The target is a carrier domain-containing protein from Actinomycetes.

Target sequence: MTRSEVRTVLLDAVRELRPEFAGLRLTGNEHLGAELGLDSVARVELLVVLEEEFGIEDEVDPRIFMTPATVNALVDQIVVAEGVCR

Starting antibody Fv, with heavy and light chains each numbered sequentially: VH: QVQLQQSGPRLVRPSQTLSLTCAISGDSISSKGFTWSWIRQSPSRGLEWLGRTLVTLIASNDYAVSVKSRITVNPDTSRNQFTLQLNSVTPEDTALYYCARFPGYFSRLRDYDDDYWGQGTLVTVSS VL: QSALTQPASVSGSPGQSITISCTGTSSDVGYLNYVNWYQQHPDKAPKVLLYEVSKRPSGVSSRFSGSKSGNTASLTISGLQAEDQADYHCSSRGVNNGYVFGGGTKLTVL

Predicted complex (target, then binder):
């Protein structure tokens, strides 16, 4: 699992929830709450999407999705937590 | 086979807190891909979603803007239930209250095709 | 006011087809394909008939069908039966990721 793969999954999940962003170029530096408008439940569901996609059940602290964060910052923490730095 | 069983008082005085409980059988409150909601129904407003909880290792809650300042939804994983608390009620809060299991936001998490609702609790707010 | 507009009532005779409309905006019904329809008999909780505009849960008759065009979703009940007499509600996701409901439609089977 690479940083690029994790980032792609998270950005695709954001676009699924907020399709008005599908025509916009998301860099991953957008804040999930303040800029992308995701409520706290939607942000935690991003973790569920990641766990299902990569088979990493219970390896990621859900609280990292509750803090003010960007997609890229979350990718960095997820890759470190899995012990996979690529 | 999932069942949602509601309980709580049916008469509440103005300014008090409305408190209802939804007990879950046949599923876990922490089941992935689902959220747990409170909805109310009145003749004047029809169905109105109030809020929800999503339970993983922690709980995450969202509330409707109209009640956000007064509402709390509390999951209890050890009892497999969740509660509604609505503070400072007025007669306009008189309604039939339901709990329900709804799918989450993401389509890949919604590979089932049913919602489950509790039986409903008519709560009257009056002096 | 409910966020989604439904007719207050509709009626039909056994064997006929009827259609119930649900009109929202480009920010809800016209925005996403997360339109649901619920059937509610007297003294019962609502029960989902259709989800994602047109998908039927297991056990729901194929007499119930759904569609969407622009900001209007439609529920069609073909081969109307006496037990179809109920209230019907549409819902969509709200502007801020919440749920919004229509005002409901009372179907009378004559």
């Amino acid at each position: 699992m690479t940083r690029s793969e994790v980032r792609t999954v998270l950005l695709d999940a954001v676009r699924e929830l907020r399709p008005e962003f599908a025509g916009l170029r998301l860099t991953g530096n957008e804040h999930l709450g303040a800029e992308l408008g995701l409520d706290s439940v939607a942000r935690v569901e991003l973790l569920v999407v990641l766990e299902e996609e990569f088979g990493i059940e219970d390896e990621v602290d859900p609280r990292i999705f509750m803090t003010p964060a960007t997609v890229n910052a979350l990718v960095d923490q997820i890759v470190v937590a899995e012990g996979v730095c690529r | 086979q999932v069942q949602l069983q509601q309980s709580g008082p049916r008469l509440v005085r103005p300014s008090q807190t409305l408190s209802l409980t939804c007990a879950i059988s046949g599923d876990s409150i922490s089941s992935k891909g689902f959220t747990w909601s409170w909805i109310r129904q009145s003749p004047s407003r029809g169905l109105e979603w109030l809020g929800r909880t999503l339970v993983t290792l922690i709980a995450s809650n969202d509330y409707a803007v109209s009640v956000k300042s007064r509402i709390t939804v509390n999951p209890d994983t050890s009892r497999n239930q969740f509660t509604l608390q609505l503070n400072s009620v007025t007669p306009e809060d008189t309604a039939l209250y339901y709990c329900a299991r709804f799918p989450g936001y993401f389509s890949r998490l919604r590979d089932y095709d049913d919602d489950y609702w509790g039986q409903g609790t008519l709560v009257t707010v009056s002096s | 006011q409910s966020a989604l507009t439904q007719p207050a009532s509709v009626s039909g005779s056994p064997g006929q087809s009827i259609t119930i409309s649900c009109t929202g905006t480009s920010s809800d019904v016209g925005y996403l394909n997360y339109v649901n329809w619920y059937q509610q008999h007297p003294d019962k909780a609502p029960k989902v008939l259709l989800y994602e505009v047109s998908k039927r849960p297991s056990g729901v008759s194929s007499r119930f069908s759904g569609s969407k065009s622009g900001n209007t979703a439609s529920l069609t009940i073909s081969g109307l039966q006496a037990e179809d007499q109920a209230d019907y509600h549409c819902s969509s996701r709200g502007v801020n990721n919440g749920y919004v409901f229509g005002g409901g439609t009372k179907l009378t089977v004559l």

All structures and binding effects described here are computational predictions, with no experimental measurements behind them.

## Trial 1: heavy 104 and 106

Heavy G104L/F106L comes out ahead of the starting design in the prediction and becomes the parent sequence. In CDR-H3, glycine 104 only grazes target E45, whereas leucine rests against E45 and V48. At heavy 106, the smaller leucine gives up target L46 but stays among A13, E16, L17, E45 and V49, and its backbone gains a hydrogen bond to E45. The loop may sit better against the target's helices, though this trial cannot separate the replacements.

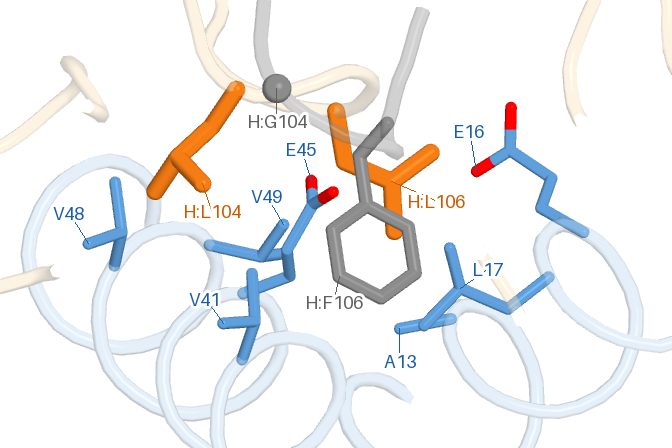
Heavy G104L/F106L with target A13, E16, L17, V41, E45, V48 and V49, showing old side chains in gray, new ones in orange and target residues in blue. These views use one predicted model apiece and draw its polar contacts as dashes; the text follows the consensus of the predictions, so the two can differ.

## Trial 2: light 93 and 97

Light R93M/N97E has a negative predicted effect and is not kept. In CDR-L3, R93 forms a salt bridge with target E45 and N97 hydrogen-bonds to target D39; neither new residue holds a lasting contact. Removing a positive charge and adding a negative one probably suits this acidic patch poorly.

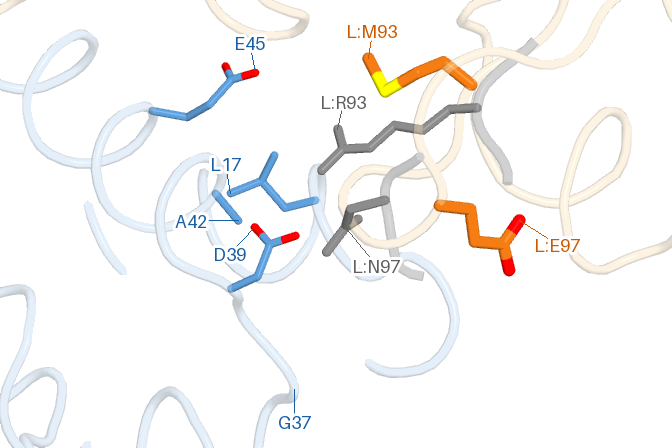
Light R93M/N97E with target L17, G37, D39, A42 and E45.

## Trial 3: heavy 107 and light 93

Heavy S107D/light R93Y ranks worse than the parent sequence, which stays in place. The CDR-H3 serine hydrogen-bonds to target E52, while aspartate puts a like charge beside it. Light Y93 trades the salt bridge with target E45 for a hydrogen bond to D39 and contact with V41, and the binder repositions. The new contacts may not make up for the poorer charge pairing.

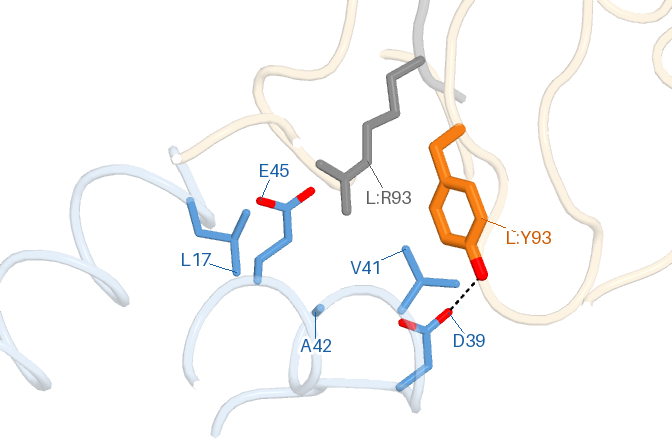
Light R93Y with target L17, D39, V41, A42 and E45.

## Trial 4: heavy 108 and light 32

Heavy R108E/light L32V is predicted to be severely damaging and is dropped. In the parent sequence, the backbone of heavy R108 hydrogen-bonds to target E52, and light L32 in CDR-L1 lies against target L17 and P19. The variant cannot be placed reliably, so its contacts are unknown. Charge reversal near an acidic helix is a plausible cause, as is the shorter reach of valine.

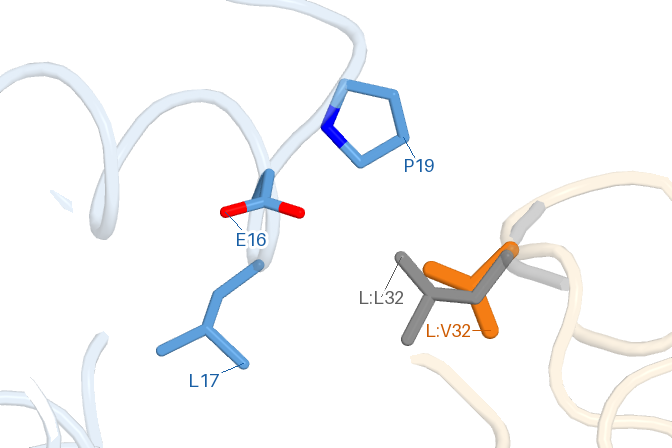
Light L32V, with the variant overlaid on the parent's pose, beside target E16, L17 and P19.

## Trial 5: heavy 57 and 60

Heavy L57R/S60A is predicted to be advantageous, and both replacements enter the parent sequence. In CDR-H2, leucine 57 leans on target P62 and R63. Arginine keeps P62, forms a salt bridge with target E51 and hydrogen-bonds to the target backbone at E57 and V60. Its long, charged side chain seems well matched to this cluster of oxygen atoms.

Heavy A60 settles against target S40 and V41, where serine only brushes S40 and M66. The binder also moves, bringing heavy I58 onto target V44 and L47, so the benefit may extend beyond the replaced residues.

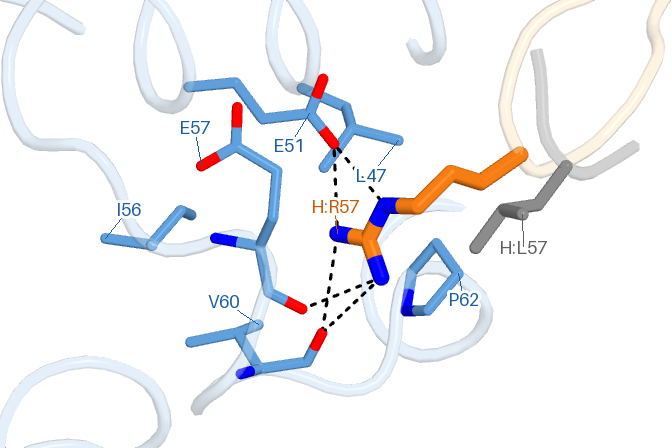
Heavy L57R, with the old binder overlaid on the new pose, among target L47, E51, I56, E57, V60 and P62.

## Trial 6: heavy 30 and light 33

Heavy S30T/light N33Q ranks better and is carried forward. Neither serine nor threonine at heavy 30, in CDR-H1, engages the target consistently. In CDR-L1, the longer glutamine just reaches target P19, where asparagine has no stable contact, while light R93 loses its interactions with target L17. These contacts do not explain the gain.

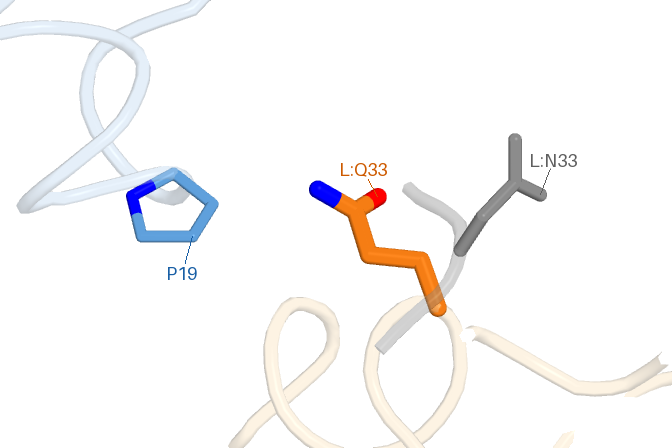
Light N33Q beside target P19.

## Trial 7: heavy 104 and light 95

Heavy L104G/light V95P is predicted to be tolerated, ranking about level, and the parent sequence is unchanged. Glycine gives up most of the contact with target E45, while proline in CDR-L3 skims target R18 and E20 as valine does. Leucine at heavy 104 therefore looks dispensable here. This hints that heavy F106L matters more in trial 1, although the background differs and the proline could mask a loss.

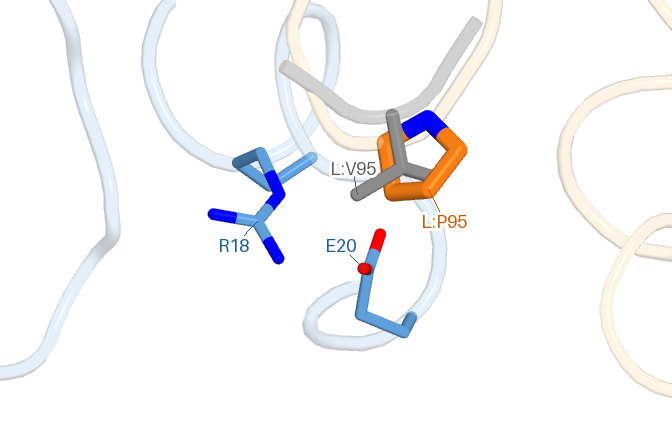
Light V95P with target R18 and E20.

## Trial 8: heavy 33 and light 95

For heavy G33R/light V95P, the predicted effect is roughly neutral, and neither replacement is adopted. Heavy 33 in CDR-H1 finds no regular partner as glycine or arginine, and light P95 retains only a faint contact with target R18. Elsewhere, heavy R52 gains a salt bridge to target D39 as heavy R110 loses its bridge to target E16. Extra positive charge apparently offers little without a partner in reach.

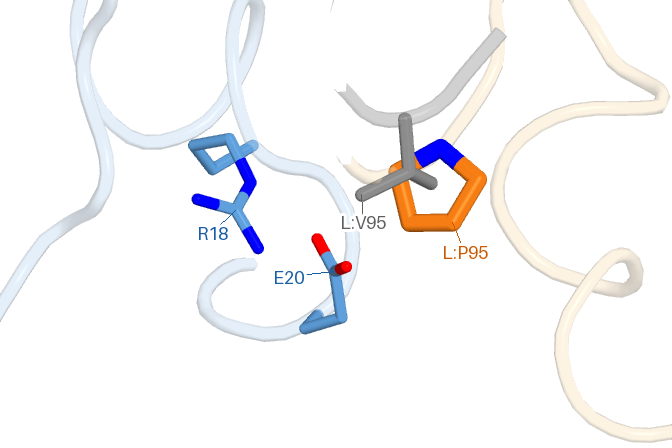
Light V95P next to target R18.

## Trial 9: heavy 57 and 106

Heavy R57K/L106F comes out behind in the prediction and is set aside. Lysine preserves the charge and the contact with target P62, but loses the E51 salt bridge and the hydrogen bonds to the E57 and V60 backbone. Phenylalanine at heavy 106 meets the same target residues as leucine. The losses suggest that arginine's broad hydrogen-bonding group matters beyond its charge, though a cost from the larger ring cannot be excluded.

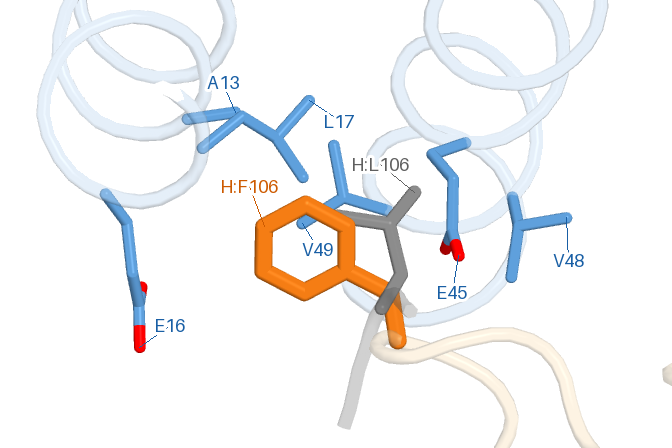
Heavy L106F, with the old binder overlaid on the new pose, among target A13, E16, L17, E45, V48 and V49.

## Trial 10: heavy 32 and 104

Heavy K32R/L104Y ranks about the same as the parent sequence, which is retained. Arginine in CDR-H1 maintains lysine's salt bridges with target E51 and E57 but lets go of V48. Tyrosine at heavy 104 covers target V48 as well as E45. With charge pairing preserved and V48 still covered, the changes may simply balance.

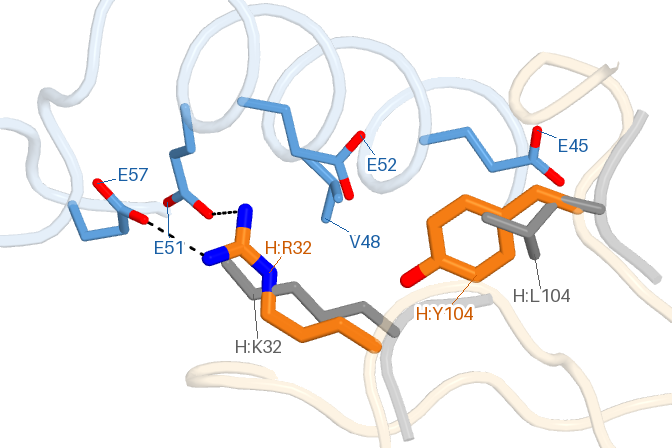
Heavy K32R/L104Y with target E45, V48, E51, E52 and E57.

## Trial 11: heavy 105 and 106

Heavy Y105E/L106F is expected to hurt greatly and is not carried forward. Tyrosine 105 lies against target L17, with a hydrogen bond from its backbone to target E45; glutamate makes only glancing contact with E16, L17 and E45. Heavy F106 keeps leucine's neighbors but also loses its backbone bond to E45. Since phenylalanine retains that bond in trial 9, a likely problem is the new negative charge between target glutamates, which could unsettle the loop.

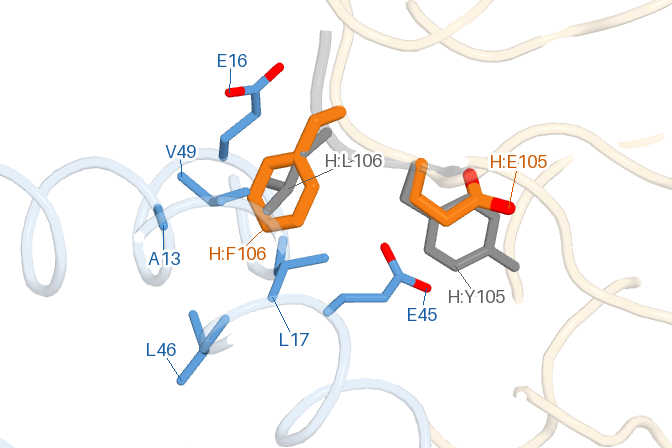
Heavy Y105E/L106F with target A13, E16, L17, E45, L46 and V49.

## Trial 12: heavy 58 and 106

Heavy I58Y/L106K ranks far worse, leaving the parent sequence as it is. Isoleucine 58 fits a hydrophobic patch of target V44, L47, P62 and M66, of which tyrosine reaches only P62 and M66. Lysine at heavy 106 gains a salt bridge with target E16 but loses leucine's close fit against A13 and E45. Both sites seem to prefer compact nonpolar side chains, although either replacement could dominate the result.

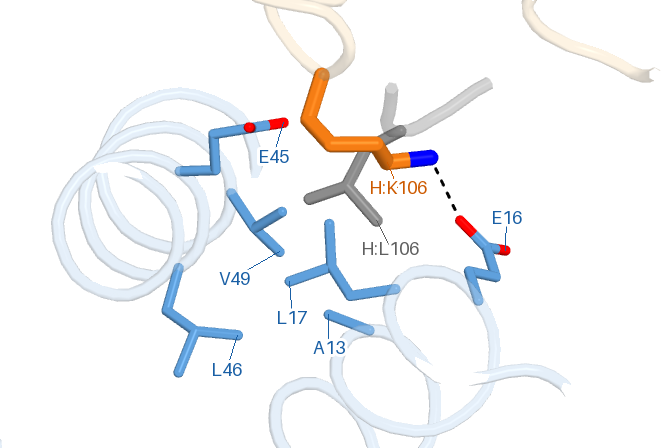
Heavy L106K with target A13, E16, L17, E45, L46 and V49.

## Trial 13: heavy 106 and light 34

The predicted effect of heavy L106W/light Y34T is strongly negative, and the pair is discarded. Tryptophan extends to target D12 but loses E45, including the hydrogen bond made by the loop's backbone. In CDR-L1, threonine fails to keep tyrosine's contact with target P19. Too much bulk between the target's helices, too little beside P19, or both could account for the drop.

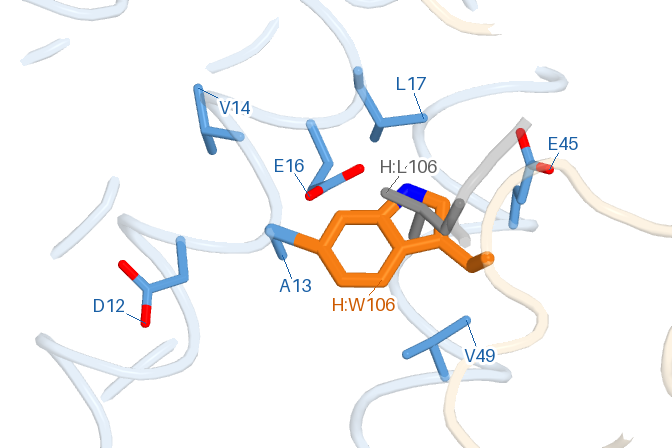
Heavy L106W with target D12, A13, V14, E16, L17, E45 and V49.

## Trial 14: heavy 57 and 60

Heavy R57N/A60I falls far behind the parent sequence in the prediction and is not adopted. Asparagine still touches target P62 but lacks arginine's polar links to E51, E57 and V60, probably because it is short and uncharged. Isoleucine at heavy 60 adds target V44 to alanine's contacts, yet heavy I58 loses that same residue, so the extra bulk may merely displace a neighbor.

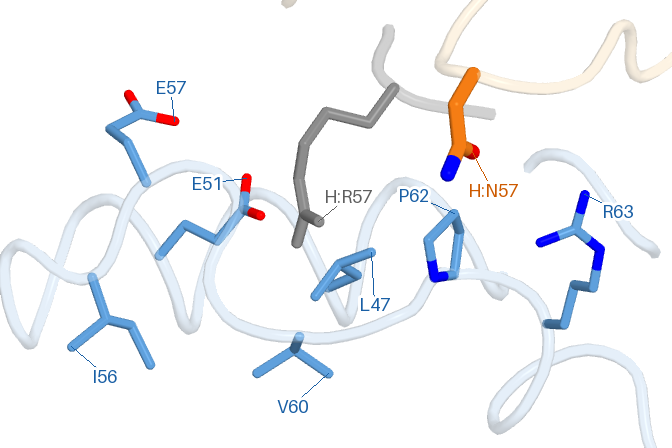
Heavy R57N with target L47, E51, I56, E57, V60, P62 and R63.

## Trial 15: heavy 35 and 104

Heavy T35V/L104W is expected to hurt, so the parent sequence stands. Valine in CDR-H1 loses threonine's marginal contact with target V41. Tryptophan hydrogen-bonds to target E45 and spreads over V48, V49 and E52, well beyond leucine's reach. However, salt bridges from heavy K32 to target E51 and from heavy R110 to target E16 disappear. The large ring may disturb its surroundings, or threonine may help support the binder's loops.

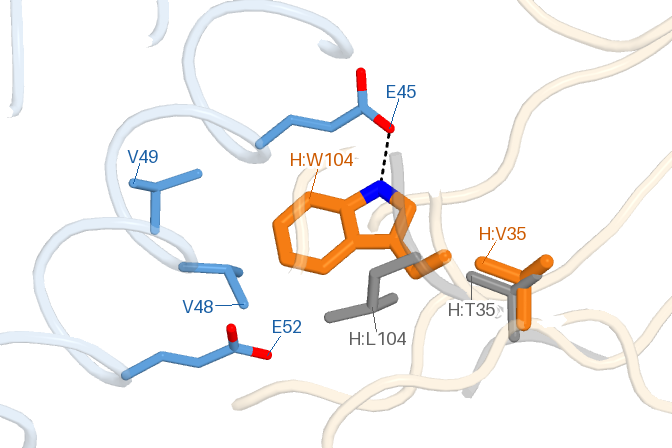
Heavy T35V/L104W, with the old binder overlaid on the new pose, beside target E45, V48, V49 and E52.

## Trial 16: heavy 104 and 111

Heavy L104G/D111N comes out about even in the prediction and is not taken up. Glycine again retains only a trace of contact with target E45, while heavy 111 in CDR-H3 has no consistent target partner before or after. Heavy L54, T56 and A60 pick up target E45, V48 and V44, respectively, which may compensate for the missing leucine.

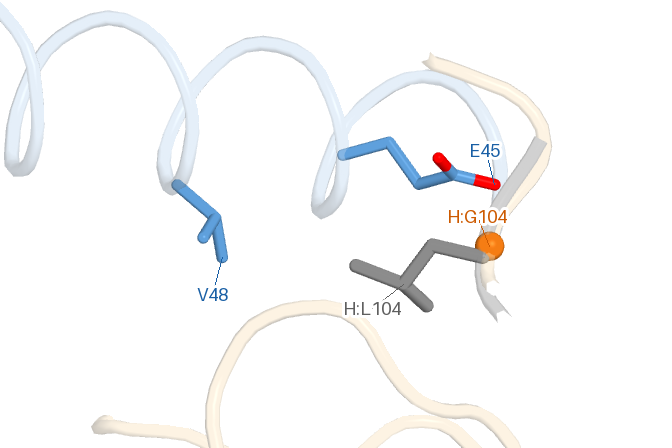
Heavy L104G with target E45 and V48.

## Trial 17: heavy 54 and 57

Heavy L54D/R57H is predicted to be highly damaging and is rejected. Leucine 54 in CDR-H2 covers target V41 and V44, whereas aspartate scarcely reaches V44. Histidine holds none of arginine's contacts with target E51, E57, V60 and P62, and the binder changes position. A carboxylate facing nonpolar valines and the loss of arginine's network are both plausible causes.

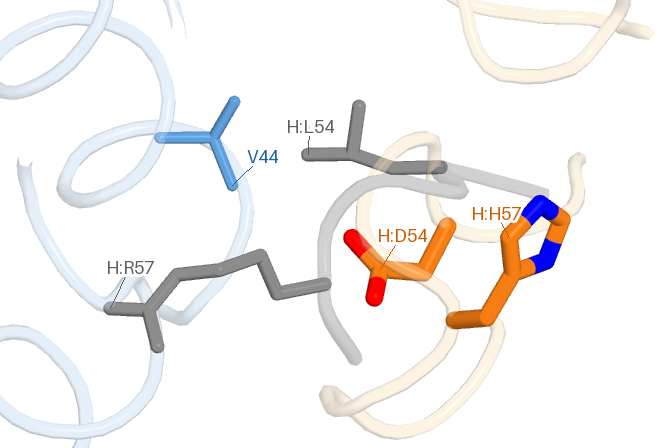
Heavy L54D/R57H, with the old binder overlaid on the new pose, near target V44.

## What the predictions favor

The best design is the one from trial 6, carrying heavy S30T/L57R/S60A/G104L/F106L and light N33Q. It ranks far better than the start, and its interface is modelled with moderate confidence.

Final sequence: VH: QVQLQQSGPRLVRPSQTLSLTCAISGDSITSKGFTWSWIRQSPSRGLEWLGRTLVTRIAANDYAVSVKSRITVNPDTSRNQFTLQLNSVTPEDTALYYCARFPLYLSRLRDYDDDYWGQGTLVTVSS VL: QSALTQPASVSGSPGQSITISCTGTSSDVGYLQYVNWYQQHPDKAPKVLLYEVSKRPSGVSSRFSGSKSGNTASLTISGLQAEDQADYHCSSRGVNNGYVFGGGTKLTVL

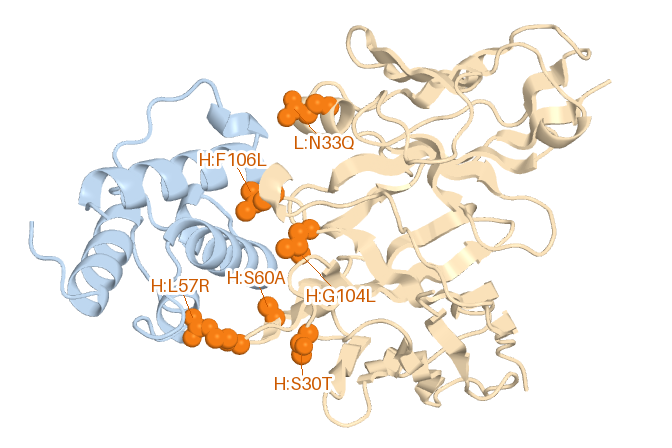
The whole final complex, with the target in pale blue, the binder in pale orange and side chains that differ from the start as orange spheres.

Heavy CDR-H2 and CDR-H3 carry most of the modelled interface. Because the replacements come in pairs, preferences at single positions are inferences. In CDR-H2, the predictions favor arginine at heavy 57, reaching target E51 and the nearby backbone, and aliphatic residues at heavy 54 and 58 against the target's V41, V44, L47 and P62 surface. Small alanine suits heavy 60.

In CDR-H3, they favor tyrosine at heavy 105 and leucine at heavy 106, lying against target L17 with their backbones bonded to E45. Heavy 104 is more permissive, accepting glycine, leucine or tyrosine. Around this core, lysine or arginine at heavy 32 and arginine at heavy 108 complement target glutamates, while heavy S107 and light R93 supply hydrogen bonds and light Y34 covers target P19.

The predictions disfavor variants that add acidic residues facing this already acidic target, replace heavy R57 even with lysine, or shorten the light-chain residues beside target P19. Tryptophan at heavy 104 or 106, lysine at heavy 106 and tyrosine at heavy 58 also appear only in variants that rank worse. The favored binder has a snug nonpolar core, edged by positive side chains that each reach a specific partner.